# Editing a nanobody against a Sphingomonas integron gene cassette protein

Target sequence: MLRGKNFATGSAGPILSEIAARVSKIAGPGAGDAFLYAEADDGWVAPFVFKDLAESVAYRMLEEDTLCAELSGEILNLWYSAPPDQKWNAVIMTVSGNTFDARFQYAEGWDESEDEADRCNRMVKAKFGDKPITYPTDPL

Starting nanobody: QVQLVESGGGLVQAGGSLRLSCAASGFYIFRSTDYWYRQAPGKEREWVAAITSRRKKPEYADSVKGRFTISRDNAKNTVYLQMNSLKPEDTAVYYCYVKLFREYWGQGTQVTVSA

The target was an integron gene cassette protein from an unclassified Sphingomonas, or possibly one domain of it. The site combined an aromatic patch (target F48, F50, Y59 and Y135), a strand carrying W44, and an acidic stretch from E112 to D118. Numbering runs sequentially along each chain, without an antibody scheme.

All structures, and all verdicts on whether binding rose, fell or held, were computed rather than measured. Each mutant was compared with the parent, meaning the best nanobody up to that point.

## CDR3, CDR1 and the aromatic patch

The first mutant was R31K/K99G/L100I. Nanobody R31 lay against target A46 and F48, K99 formed salt bridges with target D115 and D118, and L100 touched target F48 and Y59 while its backbone hydrogen-bonded to Y135. The mutant scored below the parent and could not be placed reliably. Losing the lysine's charge pairing was a plausible cause, though the edits were not separated.

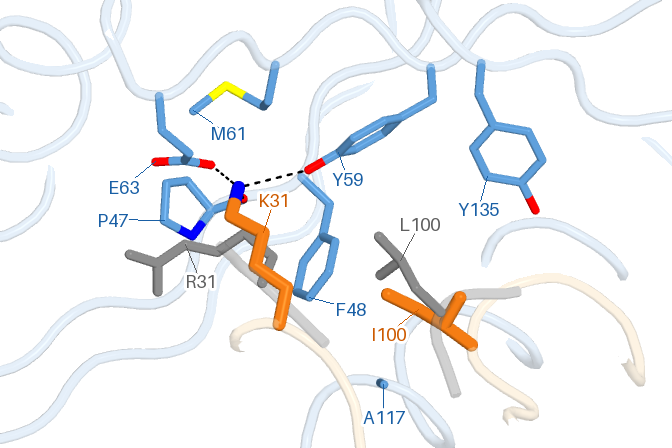
R31K and L100I near target F48, Y59 and Y135, with old side chains in gray, new ones in orange and target residues in blue. The close-ups each come from a single predicted structure, whose polar contacts are dashed; only those that persist from model to model count as bonds in the text.

F101Y changed a CDR3 ring nestled among target F48, F50, Y59, C120, I133 and Y135. It was predicted to bind more weakly, with no dependable pose. Tyrosine adds only a hydroxyl, which suggested that this largely nonpolar pocket lacked either room or a partner for it.

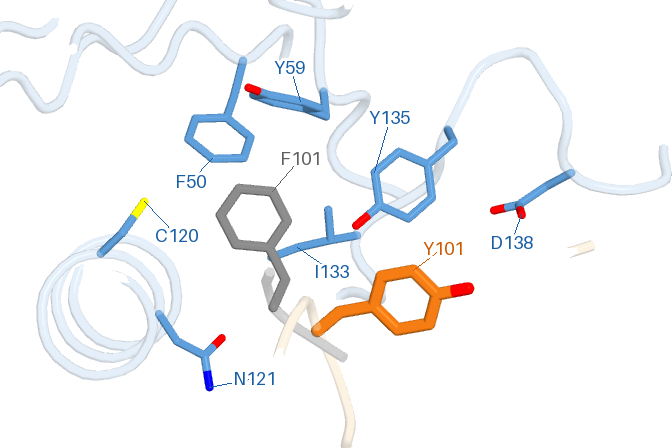
F101Y laid onto the parent's pose, among target F50, Y59, C120 and Y135.

R31K/F101Q replaced the same ring along with the arginine beside target A46 and F48. The modelled interface deteriorated, leaving the binding mode uncertain. Burying a polar amide would be costly, but R31K may also have contributed.

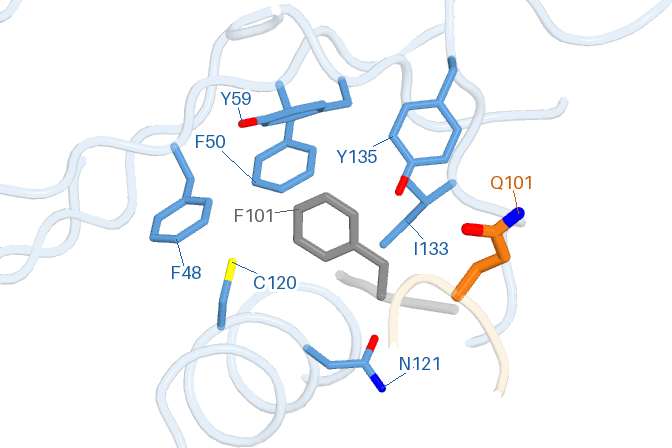
F101Q laid onto the parent's pose, with target F48, F50, Y59 and Y135.

R31I/S53T/R102K reached all three loops. Besides R31's packing, it involved S53, which hydrogen-bonded to target W44 and E116, and R102, which bonded to the target I133 backbone, leaned on Y135 and paired with D138. The combination was expected to reduce affinity, and no trustworthy pose emerged. Threonine's extra methyl or lysine's more limited hydrogen bonding could have mattered.

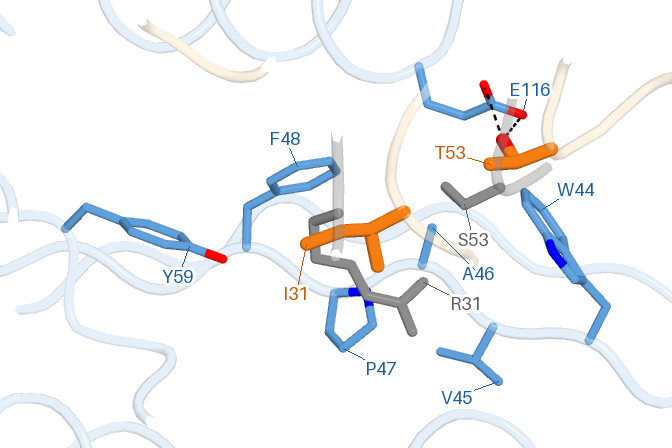
R31I and S53T beside target W44, A46, F48 and E116.

Y35L/R102I exchanged a tyrosine that only grazed target D115 and the arginine paired with target D138. It scored below the parent, without a settled pose. Isoleucine cannot make a salt bridge, which offered one explanation, although Y35L was never tested alone.

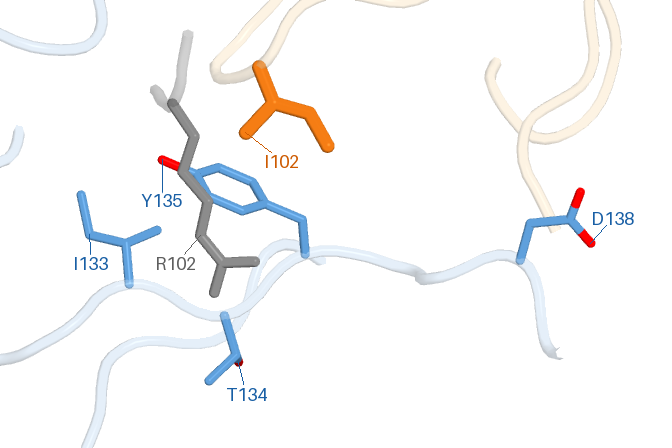
R102I near target I133, Y135 and D138.

R31S/Y104R shortened the side chain against target A46 and F48 and replaced a tyrosine that just brushed target Y135. Predicted binding was essentially unchanged, so the parent stayed. S31 skimmed target E116, and R104 remained marginal. In a shifted pose, the nanobody S32 backbone bonded to target E116, while G26 lost target T137 and F30 lost target E64 and C68. R31 was apparently dispensable in this background.

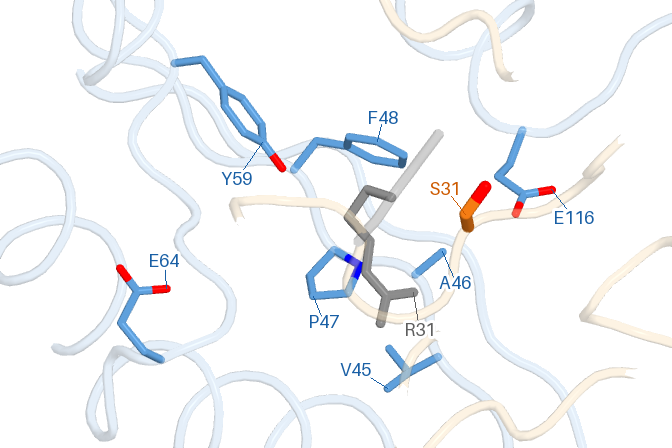
R31S with target A46, F48 and E116.

In R31I/R55K/L100W, the outgoing R31 and L100 both touched target F48, whereas R55 had no lasting contact. This mutant was predicted to bind more weakly and had no reliable placement. Tryptophan may have been too bulky beside target F48 and Y59, but it was not isolated.

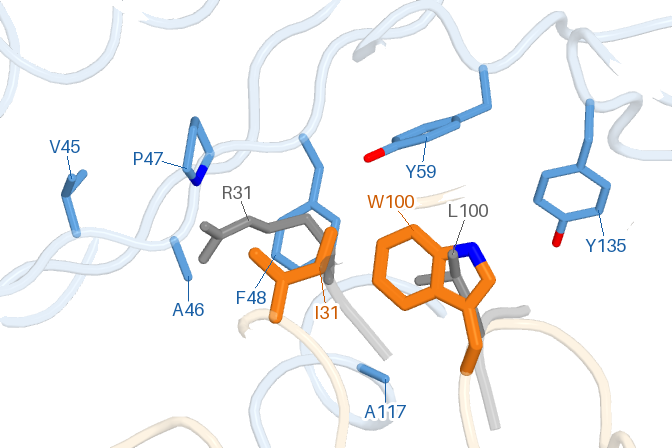
L100W and R31I around target F48, Y59 and Y135.

T52R/L100R/F101K altered a threonine at the fringe of target D115 and E116, plus both hydrophobic CDR3 residues on the aromatic patch. The modelled interface deteriorated, and the pose was unresolved. Charged groups are expensive to strip of water, making the CDR3 edits the likelier culprits.

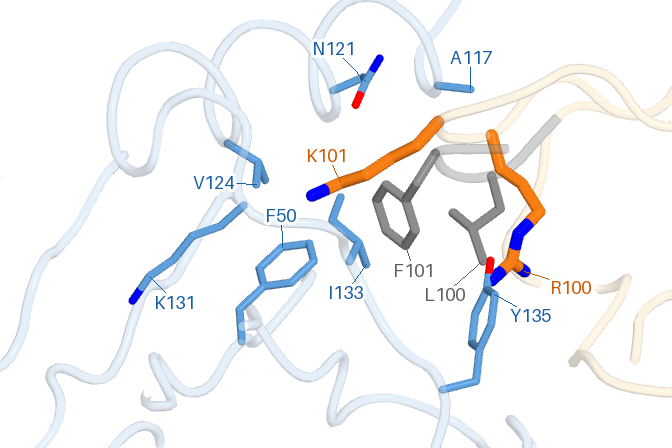
F101K and L100R laid onto the parent's pose, near target F50, N121 and Y135.

F101I put an aliphatic side chain in place of the ring held by target F48, F50, Y59 and their neighbours. It scored level with the parent and was not kept. I101 retained most of the packing, lost target I133, and gained packing and a backbone hydrogen bond with target N121. The pose moved, costing the same G26 and F30 contacts as in R31S/Y104R. The pocket seemed to need hydrophobicity more than aromaticity.

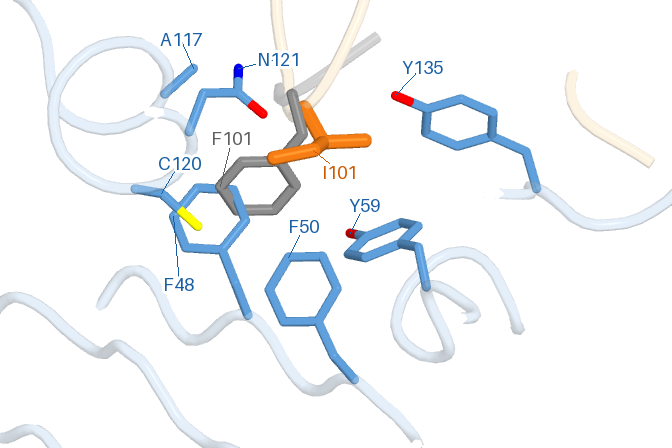
F101I among target F48, F50, Y59 and N121, with the old binder laid onto the new pose.

## The loops around target E63 and F48

S32Y/T52R/P58T changed two residues with no steady contact, S32 and P58, and the threonine lightly touching target D115 and E116. It was predicted to bind much more tightly and became the parent. Y32 packed against target F48, E63 and E116 and hydrogen-bonded to E63. R52 bonded to the backbone of target E112 and E114, while T58 stayed out of contact.

The nanobody also repositioned: the F30 and R31 backbones now bonded to target W44, Y28 moved from target L62 to E64, G26 left target T137, and F30 left target E64. The longer side chains at 32 and 52 probably reached surface that had gone unused, though neither could be credited alone.

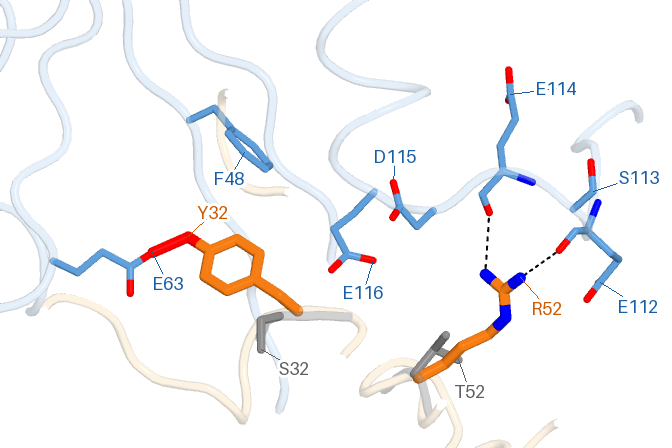
T52R and S32Y with target F48, E63, E112 and E114, the old binder laid onto the new pose.

Y28R replaced a CDR1 ring resting on target E63 and E64. Predicted affinity held steady, and the edit was dropped. R28 barely reached either glutamate, so placing a positive charge near acids had not been enough to form a salt bridge.

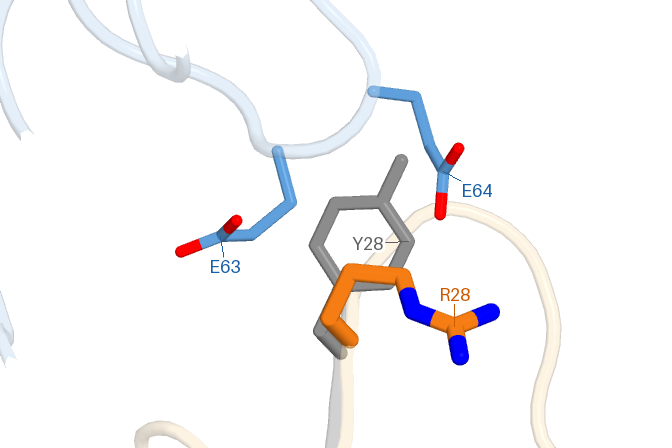
Y28R next to target E63 and E64.

F101L returned to the pocket, where in this parent the ring touched only target Y59 and Y135, with a backbone hydrogen bond to the latter. The modelled interface improved, and the edit was carried forward. L101 contacted target F48, F50, Y59, C120 and Y135, and nanobody R54 gained a hydrogen bond to target N89. The smaller, more flexible leucine probably seated better in the shifted pose. Since F101I had been tested in a different parent, the two isomers were not directly comparable.

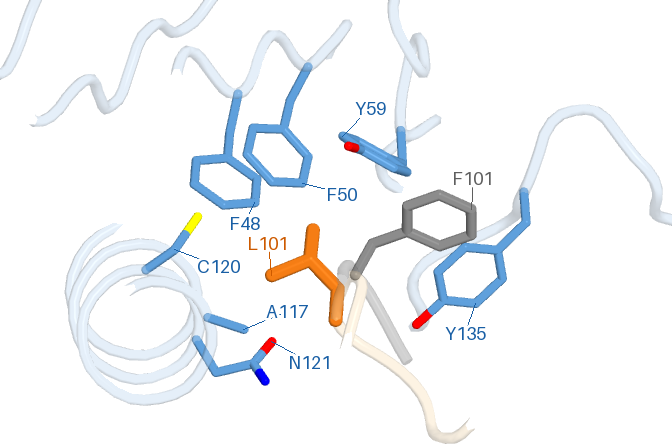
F101L among target F48, F50, Y59, C120 and Y135.

## CDR1 and CDR2 around target W44 and E116

R31K/S53Y/K99R began from an R31 that now hydrogen-bonded to target W44, V45 and S72 and packed on P47. S53 lay against target W44, and K99 still paired with target D115 and D118. The mutant scored far below the parent. K31 merely packed on target W44 and A46, while R99 kept the salt bridges. Y53 touched target E39, W44 and E116 and hydrogen-bonded to E39, but nanobody R54 lost its salt bridge to that glutamate. The tyrosine may have displaced a more valuable interaction, compounding the bonds lost at 31.

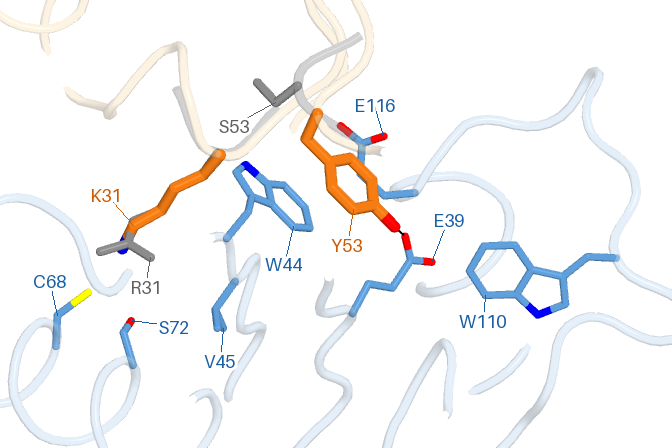
R31K and S53Y near target E39, W44, S72 and E116.

S53G/K56G removed the serine side chain against target W44 and a lysine with no stable contact. The pair was expected to enhance affinity, and this mutant became the parent. The G53 backbone hydrogen-bonded to target W44 and E116, while G56 made no steady contact. Nanobody R31 picked up target A46 and R55 picked up target D41. In exchange, Y32 lost its packing on target E116, R54 lost a hydrogen bond to target N89, and R52 drew near the like-charged target R119. Glycine at 53 plausibly let the loop sit closer, though added flexibility at 56 may have helped.

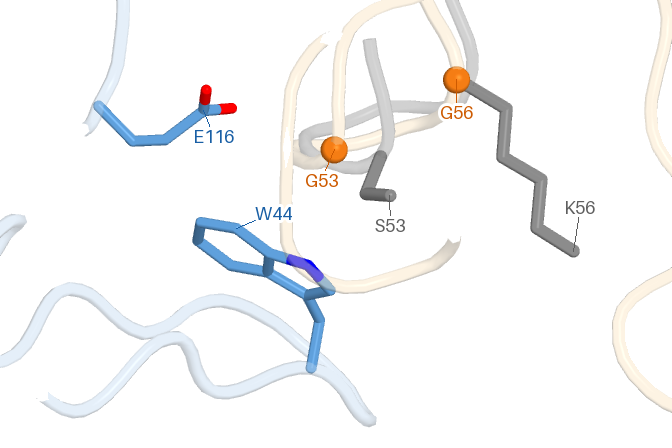
S53G and K56G with target W44 and E116.

G26L/T33D changed a glycine whose backbone bonded to target E64 and a threonine that bonded to target E116 through both backbone and side chain. Predicted binding was much weaker, with no credible pose. Aspartate would face target D115 and E116 and probably be repelled, while leucine at 26 might have strained the loop.

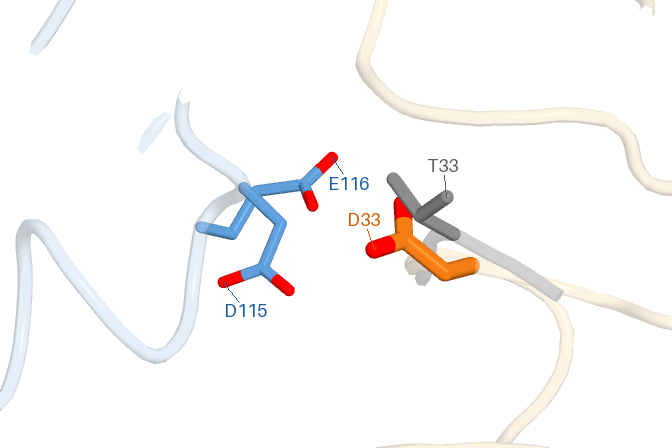
T33D beside target D115 and E116.

F30M/G53S/L101F combined two reversions with an edit at F30, whose contact was a backbone bond to target W44. G53 had been bonding to target W44 and E116, and L101 filled the aromatic pocket. The modelled interface deteriorated sharply. M30 kept its bond, but S53 traded the backbone bonds for packing on target W44 and a side-chain bond to E116, and F101 reached only target Y59 and Y135. Nanobody R52 and R54 also lost bonds to the backbone of target E114 and N89, respectively. Both reversions probably contributed.

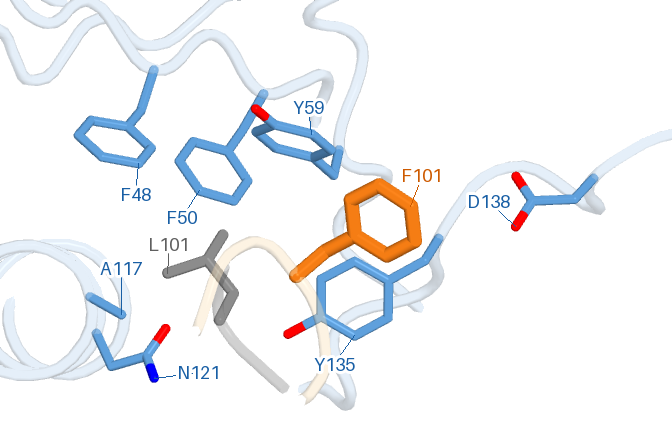
L101F with target F48, F50, Y59 and Y135.

Y28F/F30G/G53S altered the tyrosine on target E64 and two residues whose backbones bonded to target W44. It was expected to reduce affinity greatly. F28 packed on target E63 and E64, G30 kept its backbone bond, and Y32 regained target E116, but S53 again lacked glycine's backbone bonds. That shared loss pointed toward position 53, although glycine at 30 could have loosened CDR1.

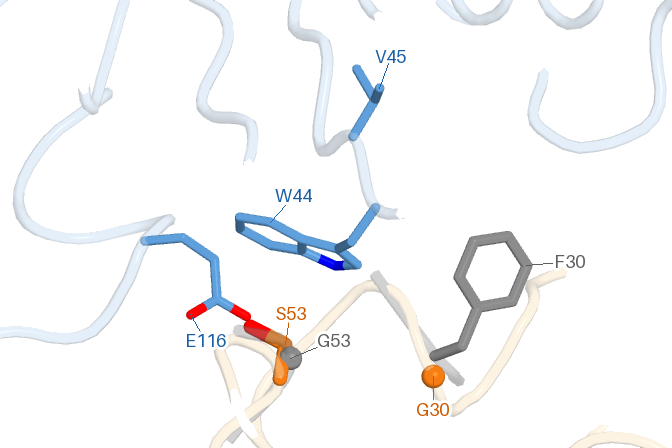
G53S and F30G near target W44, V45 and E116.

T33R on its own replaced the threonine hydrogen-bonded to target E116. It scored far below the parent and could not be positioned with confidence. Despite the acidic surroundings, a positive charge did not substitute for threonine. Together with G26L/T33D, this suggested a close-fitting spot suited to a small, neutral hydrogen-bonding residue.

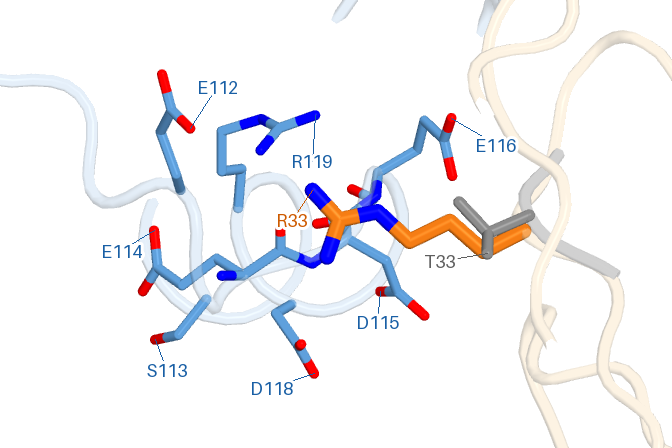
T33R laid onto the parent's pose, near target D115, E116, D118 and R119.

## The whole interface

The best design carried S32Y/T52R/S53G/K56G/P58T/F101L. It was predicted to bind much more tightly than the starting nanobody, with a confidently modelled interface.

Final nanobody: QVQLVESGGGLVQAGGSLRLSCAASGFYIFRYTDYWYRQAPGKEREWVAAIRGRRGKTEYADSVKGRFTISRDNAKNTVYLQMNSLKPEDTAVYYCYVKLLREYWGQGTQVTVSA

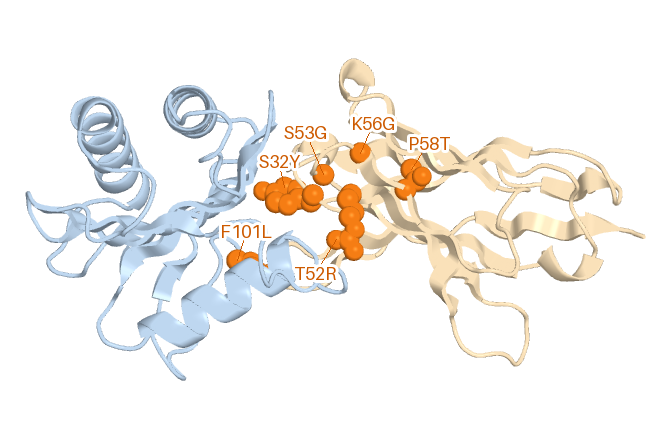
The final complex, with the target in pale blue, the nanobody in pale orange and side chains that differ from the start as orange spheres.

The predictions favored a hydrophobic residue, best leucine in the final pose, at nanobody position 101 in the pocket of target F48, F50, Y59 and Y135. Around target W44 and E116, they favored close backbone contact, with glycine at 53 and threonine at 33. Tyrosine at 32, bridging target F48 and E63, and arginine at 52, reaching the backbone of target E112 and E114, were favored together.

Basic residues suited the acidic rim where they could reach a partner: nanobody R31 with target E63, R54 with E39 and D41, R55 with D41, K57 with E112, K99 with D115 and D118, and R102 with D138. These pairings were seen in the model but not tested singly.

The predictions argued against polar or charged groups at 101, either charge at 33 and, less conclusively, bulk at 53 or replacing L100. Extra positive charge helped only when it seemed to fit, as neither Y28R nor T33R improved predicted binding.